# A minibinder against Thalassomonas cytochrome c

A histidine, able both to form hydrogen bonds and to offer a flat ring for packing, sits on the helical face of cytochrome c from Thalassomonas. This face is the target of a 77-residue minibinder. Every structure here is predicted, and every verdict on binding is computed, not measured.

Target sequence: MNKWLLFVLTAIALPGYCHAEQPETEQRQQLFQQIEGNTERLEDIIDQQDWQQVSTMALKLEQDVILLKKLFPQSSKGEWRSKEKIWHDWENFEHKLTLWSISFKRIATTSQSKNHRQVIKAFDSATLSCRACHMQYRSLW

Starting binder: SEFTPIEDLLVILTELEENAEDDDDDDEPTEEDMEAAREMPNAAEAGDPMAELAKRVKAMSPKARQVLINKLVRKVQ

This is the structural model for those sequences.
């Protein structure tokens, strides 16, 4: 029996692990880490004044935050199991995620001016939006 | 790609929220605040100067600004 064929059959026999749906919490945490990493890359791209790449990365980050919003459980938004005020404020949290996505869109739009100071200001606003939402709603992450 | 007047107003409102301390104030929005919250999206879409809209939102109570944010976000979604 060929060792190479056994590895192929083993890989095929585990498609459930490769295609297993991750819990939405784990998917959210992974996407958030991707957003944080790309935000750091965006800061470097801004410092290099590569305005086309600033726009491209900022628009990607906007879409990633929109996707992140969809990964929070929709069926549990009104469910009450504990004293957690956060589930009562779910609409406000969803709105803050939308505002965060808009802050990245503003970076992309602002980069069209090729004004480094204005782009840095828009970038700082986007990082403040991330930090404020994460700190206020920490238990949802 | 392009920012609408609604999105511009949202950015102003979120910057005010980012700079705000925790609001222990129990102030309910006045009827005038609620009327402003109803009319402000129309004023932005009508092309009113954003500097004037910024002054008007800064004068609103924190609760009225939150009502306005919610209205504007619904228009964007």
């Amino acid at each position: 029996m060929n060792k190479w064929l056994l590895f192929v059959l083993t890989a095929i026999a585990l498609p459930g692990y490769c295609h297993a749906e991750q819990p939405e919490t784990e998917q959210r945490q992974q996407l958030f880490q991707q957003i944080e990493g790309n935000t750091e890359r965006l800061e470097d791209i801004i410092d290099q004044q590569d305005w086309q790449q600033v726009s491209t990365m900022a628009l990607k980050l906007e879409q990633d935050v929109i996707l992140l919003k969809k990964l929070f459980p929709q069926s549990s938004k009104g469910e009450w199991r504990s004293k957690e005020k956060i589930w009562h404020d779910w609409e406000n949290f969803e709105h803050k995620l939308t505002l965060w996505s808009i802050s990245f869109k503003r970076i992309a739009t602002t980069s069209q001016s090729k004004n480094h100071r204005q782009v840095i200001k828009a970038f700082d606003s986007a990082t403040l939006s991330c930090r404020a939402c994460h700190m206020q709603y920490r238990s949802l992450w | 790609s392009e920012f609408t007047p609604i999105e511009d107003l949202l950015v102003i409102l979120t910057e005010l929220e980012e700079n705000a301390e925790d609001d222990d104030d129990d102030d309910e929005p006045t009827e005038e605040d609620m009327e402003a919250a109803r009319e402000m999206p129309n004023a932005a879409e009508a092309g009113d100067p954003m500097a004037e809209l910024a002054k008007r939102v800064k004068a609103m109570s924190p609760k009225a600004r939150q009502v306005l944010i919610n209205k504007l976000v619904r228009k964007v979604q």

The binder's first helix and the loop before it lie along target Leu99, Ile102, Lys105 and Arg106. Its fourth helix and last residue meet target Glu91, His95, Thr98 and Leu99. Each mutant is compared with the parent, the best design so far. Substitutions are always in the binder, and residues numbered above 77 are always the target's.

1. The first mutant has alanine in place of Phe3, tyrosine in place of Glu17 and leucine in place of Gln66. Of the old residues only Phe3 holds the target, resting against Ile102, Lys105 and Arg106. The mutant comes out behind in the prediction, with no reliable placement on the target. Losing the ring's nonpolar surface may contribute, but the three substitutions cannot be separated.

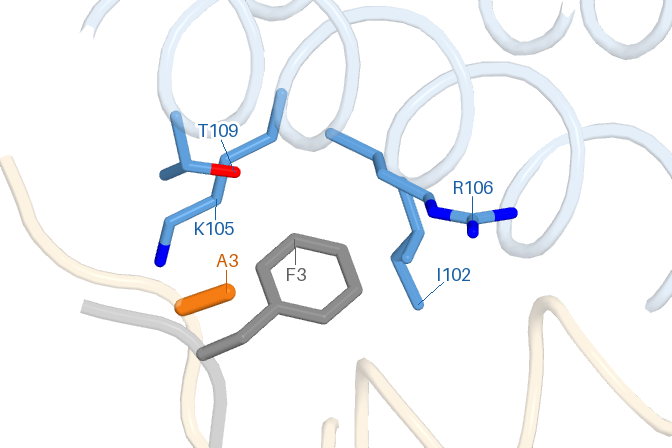
Alanine in place of Phe3 near Ile102, Lys105 and Arg106, with the old side chain gray, the new one orange and target residues blue. Throughout, dashed lines are the polar contacts of just the one model drawn; some don't hold up in repeat predictions, and the text doesn't count them.

2. Glutamate goes in place of Val11, which leans on Arg106, and lysine in place of Gln66, which has no lasting contact. A weaker binder is expected, and its position is uncertain. Although glutamate could pair with arginine, valine may be better suited to the nonpolar stem of that side chain.

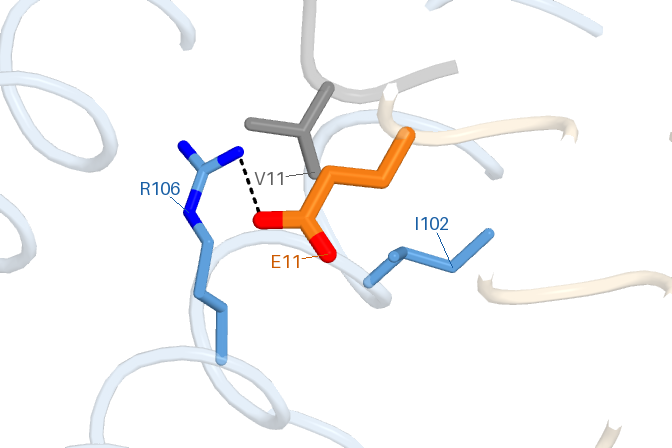
Glutamate in place of Val11, with target Ile102 and Arg106.

3. This mutant has histidine in place of Phe3 and lysine in place of Glu7, whose carboxylate forms a salt bridge with Lys105. It comes out far ahead in the prediction and becomes the parent. The binder shifts: His3 makes no lasting contact, while Lys7 pairs with target Glu62 and lies against Ile102 and Lys105. Binder Asp8 takes over the bridge to Lys105, Val11 also reaches that lysine, and Leu10 moves from Leu99 to Ile102. Thr14 leaves Leu99, and Asn70 loses its hydrogen bond to His95. Two salt bridges in this region, where there was one, plausibly outweigh the losses.

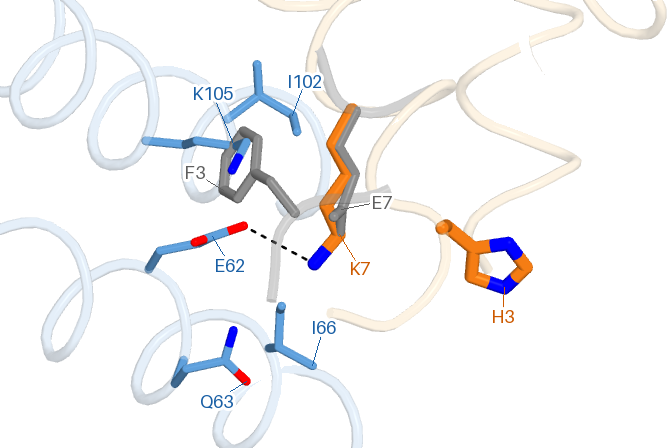
Lysine in place of Glu7 and histidine in place of Phe3, the old binder overlaid on the new pose, with target Glu62, Ile102 and Lys105.

4. Methionine is put in place of both His3 and Val11, and leucine in place of Ala44. Only Val11 has steady partners, Lys105 and Arg106. The mutant falls far behind in the prediction. Met11 adds Ile102 to those partners, but Met3 and Leu44 engage nothing, the Asp8 salt bridge disappears, and binder Glu15 and Gln77 part from Arg106 and Glu94, respectively. The longer side chain at 11 may disturb how the helix sits.

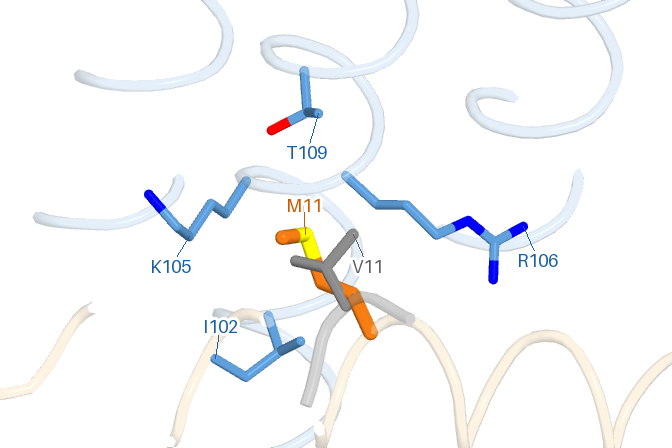
Methionine in place of Val11, with target Ile102, Lys105 and Arg106.

5. Methionine again goes in place of the unengaged His3 and of Val11, beside Lys105 and Arg106, but Ala44 stays. This is expected to be a much weaker binder, and no dependable pose emerges. The two methionines therefore suffice for the predicted loss, without Leu44.

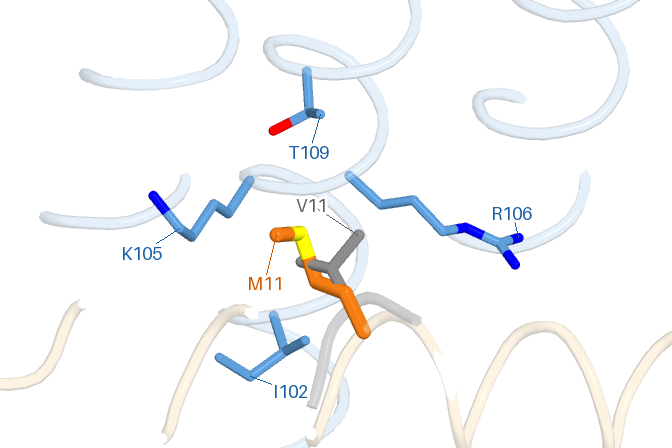
Methionine in place of Val11, near target Lys105, Arg106 and Thr109.

6. Methionine in place of Val11 now accompanies glutamate in place of Arg74, which only grazes Glu91. The prediction puts this mutant far behind and cannot place it firmly. Glu74 could be repelled by Glu91, but Met11, shared with the previous two mutants, is also suspect.

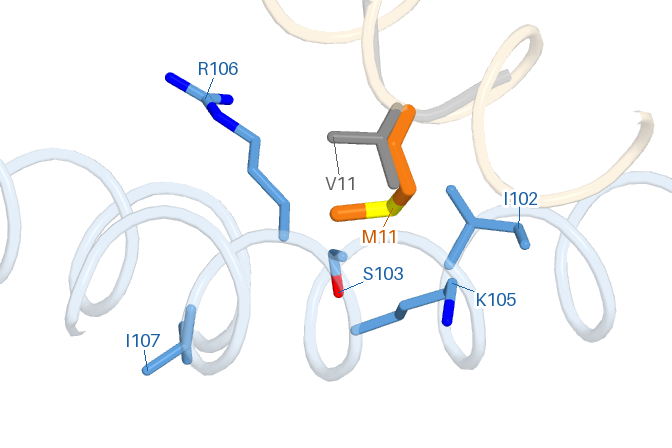
Methionine in place of Val11, overlaid on the parent's pose, with target Ile102, Lys105 and Arg106.

7. Tyrosine stands in place of both Lys7 and Leu10, and asparagine in place of Gln77. Lys7 bridges to target Glu62, Leu10 touches Ile102, and Gln77 touches Glu94 and hydrogen-bonds to Thr98. Much weaker binding is expected, with no settled arrangement. Tyrosine cannot keep the salt bridge, two rings may crowd the helix face, and the shorter amide may not reach Thr98.

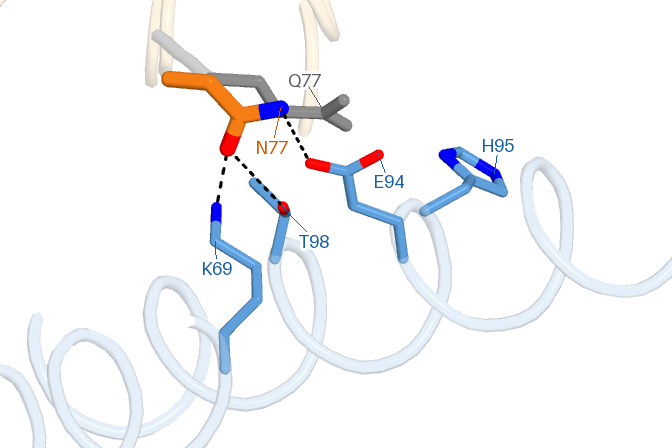
Asparagine in place of Gln77, with target Glu94, His95 and Thr98.

8. The substitutions are phenylalanine in place of Leu10, leucine in place of Glu15 and alanine in place of Val73. The old residues touch, in turn, Ile102, Arg106, and the patch of His95, Thr98 and Leu99. The mutant comes out far behind in the prediction, its docking unresolved. Alanine probably covers too little of that patch, though either companion could also be responsible.

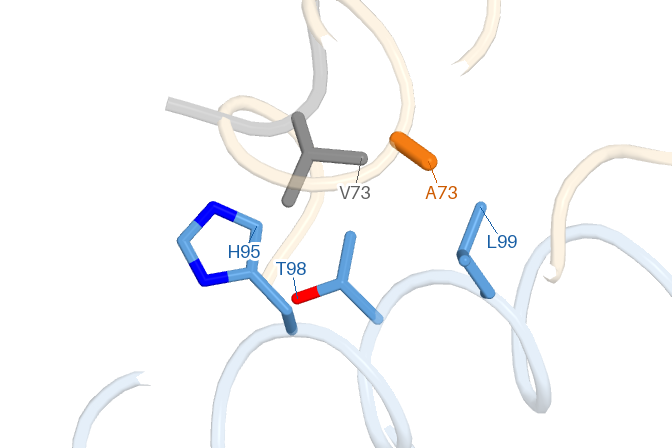
Alanine in place of Val73, overlaid on the parent's pose, with target His95, Thr98 and Leu99.

9. Here glutamate is in place of Lys7, the partner of target Glu62, and methionine in place of Val11, which meets Lys105 and Arg106. A far weaker binder is expected, and no pose can be trusted. Reversing the charge rules out the Glu62 bridge, but with Met11 also present this does not show that glutamate is unsuitable.

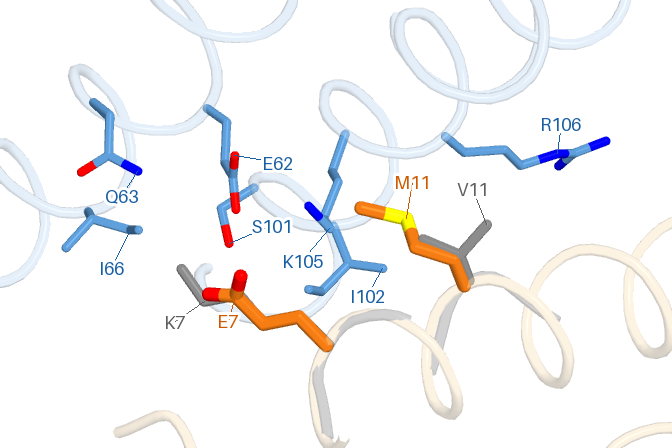
Methionine in place of Val11 and glutamate in place of Lys7, overlaid on the parent's pose, with target Glu62, Ile102, Lys105 and Arg106.

10. Glycine goes in place of Leu10, on Ile102, and phenylalanine in place of Val73, on His95, Thr98 and Leu99. In the prediction the mutant lands far behind, without a convincing position. Glycine removes a nonpolar contact and tends to loosen helices, while phenylalanine may be too large for valine's space.

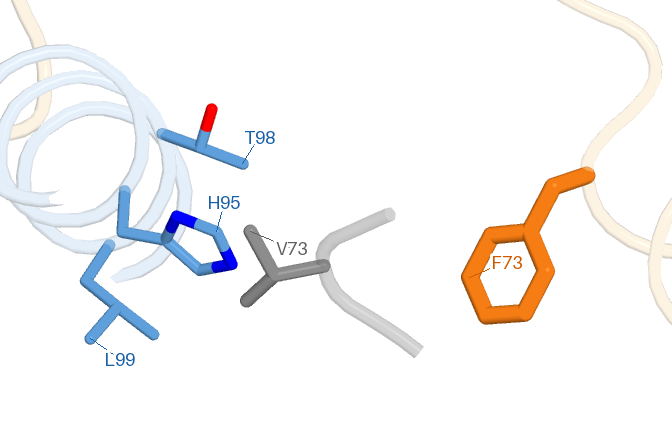
Phenylalanine in place of Val73, overlaid on the parent's pose, with target His95, Thr98 and Leu99.

11. This mutant carries methionine in place of His3, glutamate in place of Lys7 and serine in place of Glu15. His3 is unengaged, Lys7 meets target Glu62, Ile102 and Lys105, and Glu15 touches Arg106. It is expected to be a stronger binder and becomes the parent. The pose shifts again. Met3 lies across Lys105, Arg106 and Thr109, Glu7 touches Ile102 and bridges to Lys105 instead of Asp8, and Ser15 has no partner. Binder Glu2 gains a backbone hydrogen bond to Lys105, Val11 leaves that lysine, and Leu10, leaving Ile102, returns with Thr14 to Leu99. Flexible methionine seems to suit the long stems of lysine and arginine in this pose, though no substitution can take sole credit.

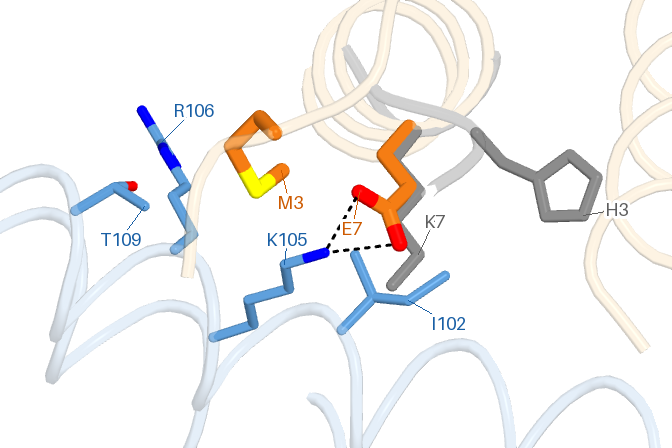
Glutamate in place of Lys7 and methionine in place of His3, the old binder overlaid on the new pose, with target Ile102, Lys105, Arg106 and Thr109.

12. Methionine is set in place of Val11, valine in place of Ile12 and glycine in place of Asn70. Val11 touches Arg106, Ile12 has no partner, and Asn70 again hydrogen-bonds to His95. The mutant comes out behind in the prediction. Met11 spreads over Leu99, Ile102, Ser103 and Arg106, and binder Ser1 and Met3 gain contacts. However, Gly70 merely brushes His95, Arg74 leaves it, and Thr14 and Val73 leave Leu99. The added contacts apparently do not repay a looser hold on these two residues.

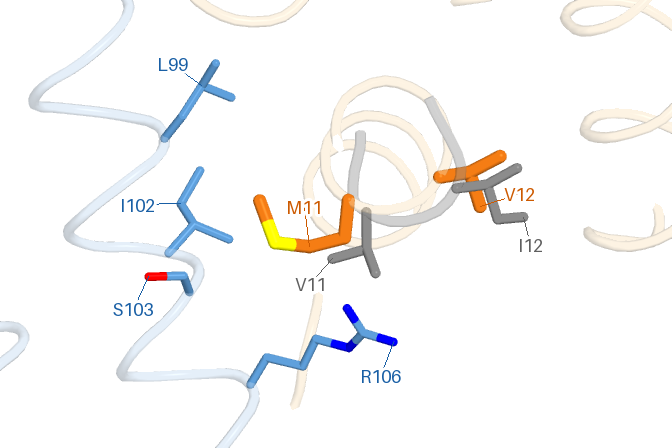
Methionine in place of Val11 and valine in place of Ile12, with target Leu99, Ile102, Ser103 and Arg106.

13. Isoleucine goes in place of Leu53, serine in place of Asn70 and arginine in place of Val73. Leu53 has no target partner, whereas the other two share His95. Predicted binding is much weaker, and the placement is doubtful. Serine may be too short for the hydrogen bond, and arginine brings bulk and charge to a snug, partly nonpolar patch.

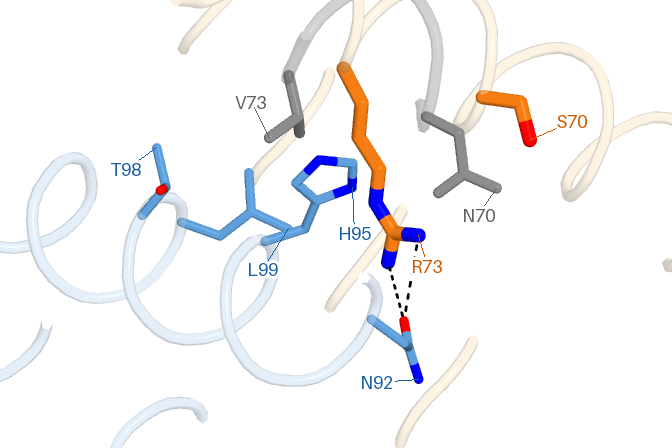
Arginine in place of Val73 and serine in place of Asn70, with target His95, Thr98 and Leu99.

14. The mutant has alanine in place of Leu10, which rests on Leu99, and leucine in place of Glu18, which hydrogen-bonds to Ser125. It trails far behind in the prediction and finds no secure pose. Either loss could matter, since alanine has little reach and leucine's side chain cannot accept a hydrogen bond.

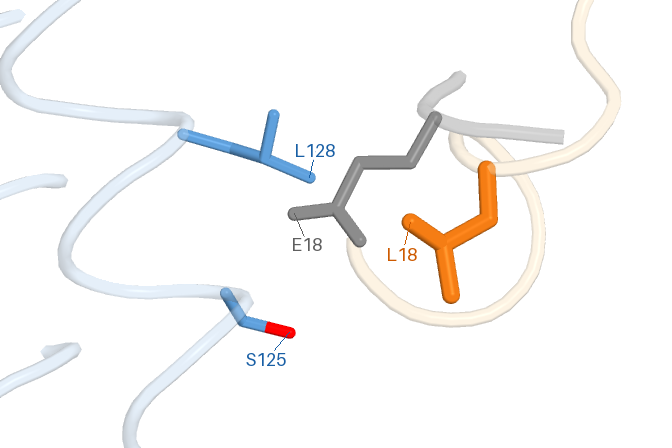
Leucine in place of Glu18, overlaid on the parent's pose, with target Ser125 and Leu128.

15. Valine is used in place of Leu10 and phenylalanine in place of Val73, two residues that both touch Leu99. The expected result is a much weaker binder. Val10 meets Ile102 instead, and Phe73 keeps only His95 and Thr98. Ser1 gains a backbone hydrogen bond to Thr109, but the bonds from Asn70 to His95 and Gln77 to Thr98 break. The ring may prop the fourth helix away from the target.

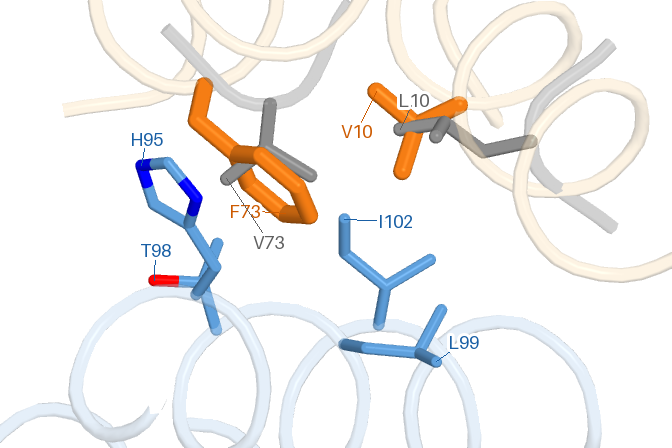
Phenylalanine in place of Val73 and valine in place of Leu10, with target His95, Thr98, Leu99 and Ile102.

16. Phenylalanine stands in place of Thr14, a neighbor of Leu99, and threonine in place of Asn70, the hydrogen-bond partner of His95. The prediction leaves this mutant far behind. Phe14 touches both target residues, and Thr70 and binder Ile69 touch His95, but the hydrogen bond is gone. Leu10 and Val73 lose Leu99, suggesting that the large ring displaces better-fitting side chains.

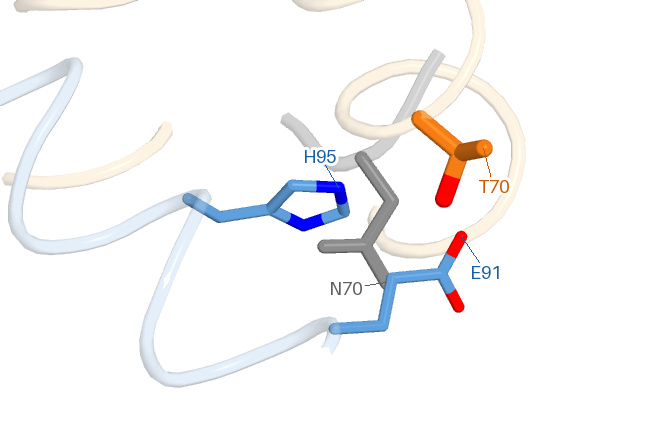
Threonine in place of Asn70, with target Glu91 and His95.

17. Alanine goes in place of Met3, leucine in place of Glu7 and isoleucine in place of Val76. Met3 and Glu7 both hold Lys105, while Val76 skims Thr98 and Ile102. The mutant is expected to bind far more weakly, and its pose is indeterminate. Removing both the cover over Lys105 and its countercharge is a likely cause.

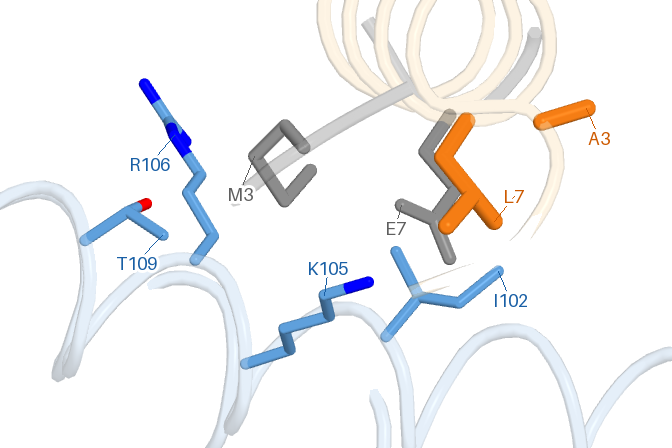
Leucine in place of Glu7 and alanine in place of Met3, overlaid on the parent's pose, with target Ile102, Lys105 and Arg106.

18. Glutamine is placed in place of Met3, which spans Lys105, Arg106 and Thr109, and lysine in place of Glu7, the salt-bridge partner of Lys105. This mutant comes out far behind in the prediction. The binder shifts much as in mutant 3, with Lys7 bridging to target Glu62 and Gln3 unengaged. Ser15 gains a hydrogen bond to Arg106, but Glu2 loses Lys105, and Leu10 and Thr14 leave Leu99. The value of Lys7 seems to depend on the residues around it.

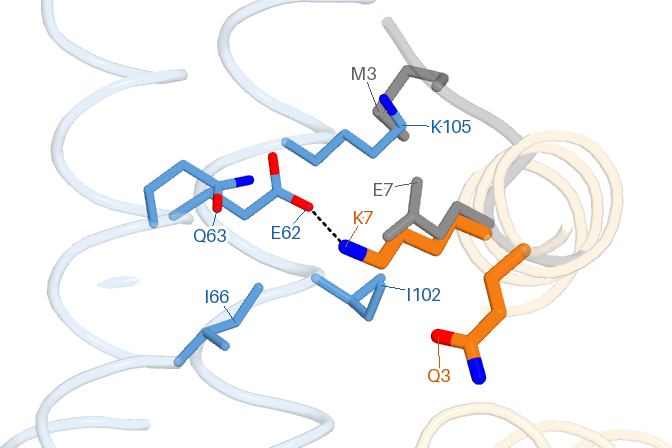
Lysine in place of Glu7 and glutamine in place of Met3, the old binder overlaid on the new pose, with target Glu62, Ile102 and Lys105.

The best design is mutant 11, which has a confidently modelled interface and comes out far ahead of the start in the prediction. Its only net substitutions are methionine in place of Phe3 and serine in place of Glu15.

Final binder: SEMTPIEDLLVILTSLEENAEDDDDDDEPTEEDMEAAREMPNAAEAGDPMAELAKRVKAMSPKARQVLINKLVRKVQ

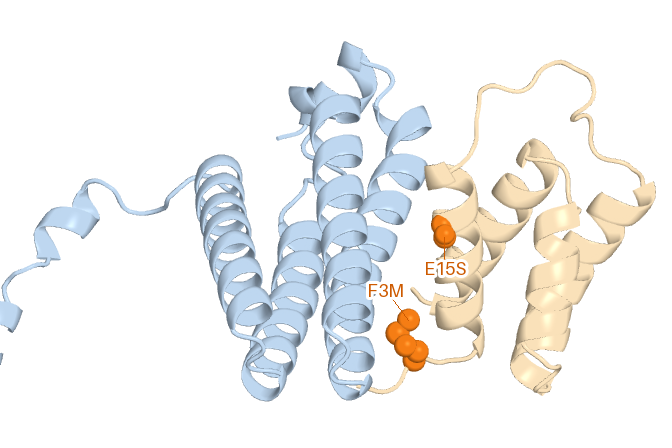
The whole final complex, with the target pale blue, the binder pale orange and side chains that differ from the start as orange spheres.

The predictions favor a binder that holds two neighboring regions of this target. Around Lys105 and Arg106, they favor flexible, nonpolar methionine at binder position 3, glutamate at 7 to pair with Lys105, and compact valine at 11. Lysine at 7 supports an alternative pose, but not the best one. Around His95 and Leu99, they favor closely fitting Leu10, Thr14 and Val73, bordered by polar partners: Asn70 for His95, Arg74 for Glu91 and Gln77 for Thr98. Farther out, Glu18 bonds to Ser125.

Because every mutant combines substitutions, the cautions are inferences. The predictions disfavor methionine or glutamate at 11, larger or smaller residues at 10 and 73, a bulky ring at 14, and shorter side chains at 70. Above all, they disfavor extra bulk that gains local contacts at the expense of the fit around His95 and Leu99 or the salt bridge to Lys105.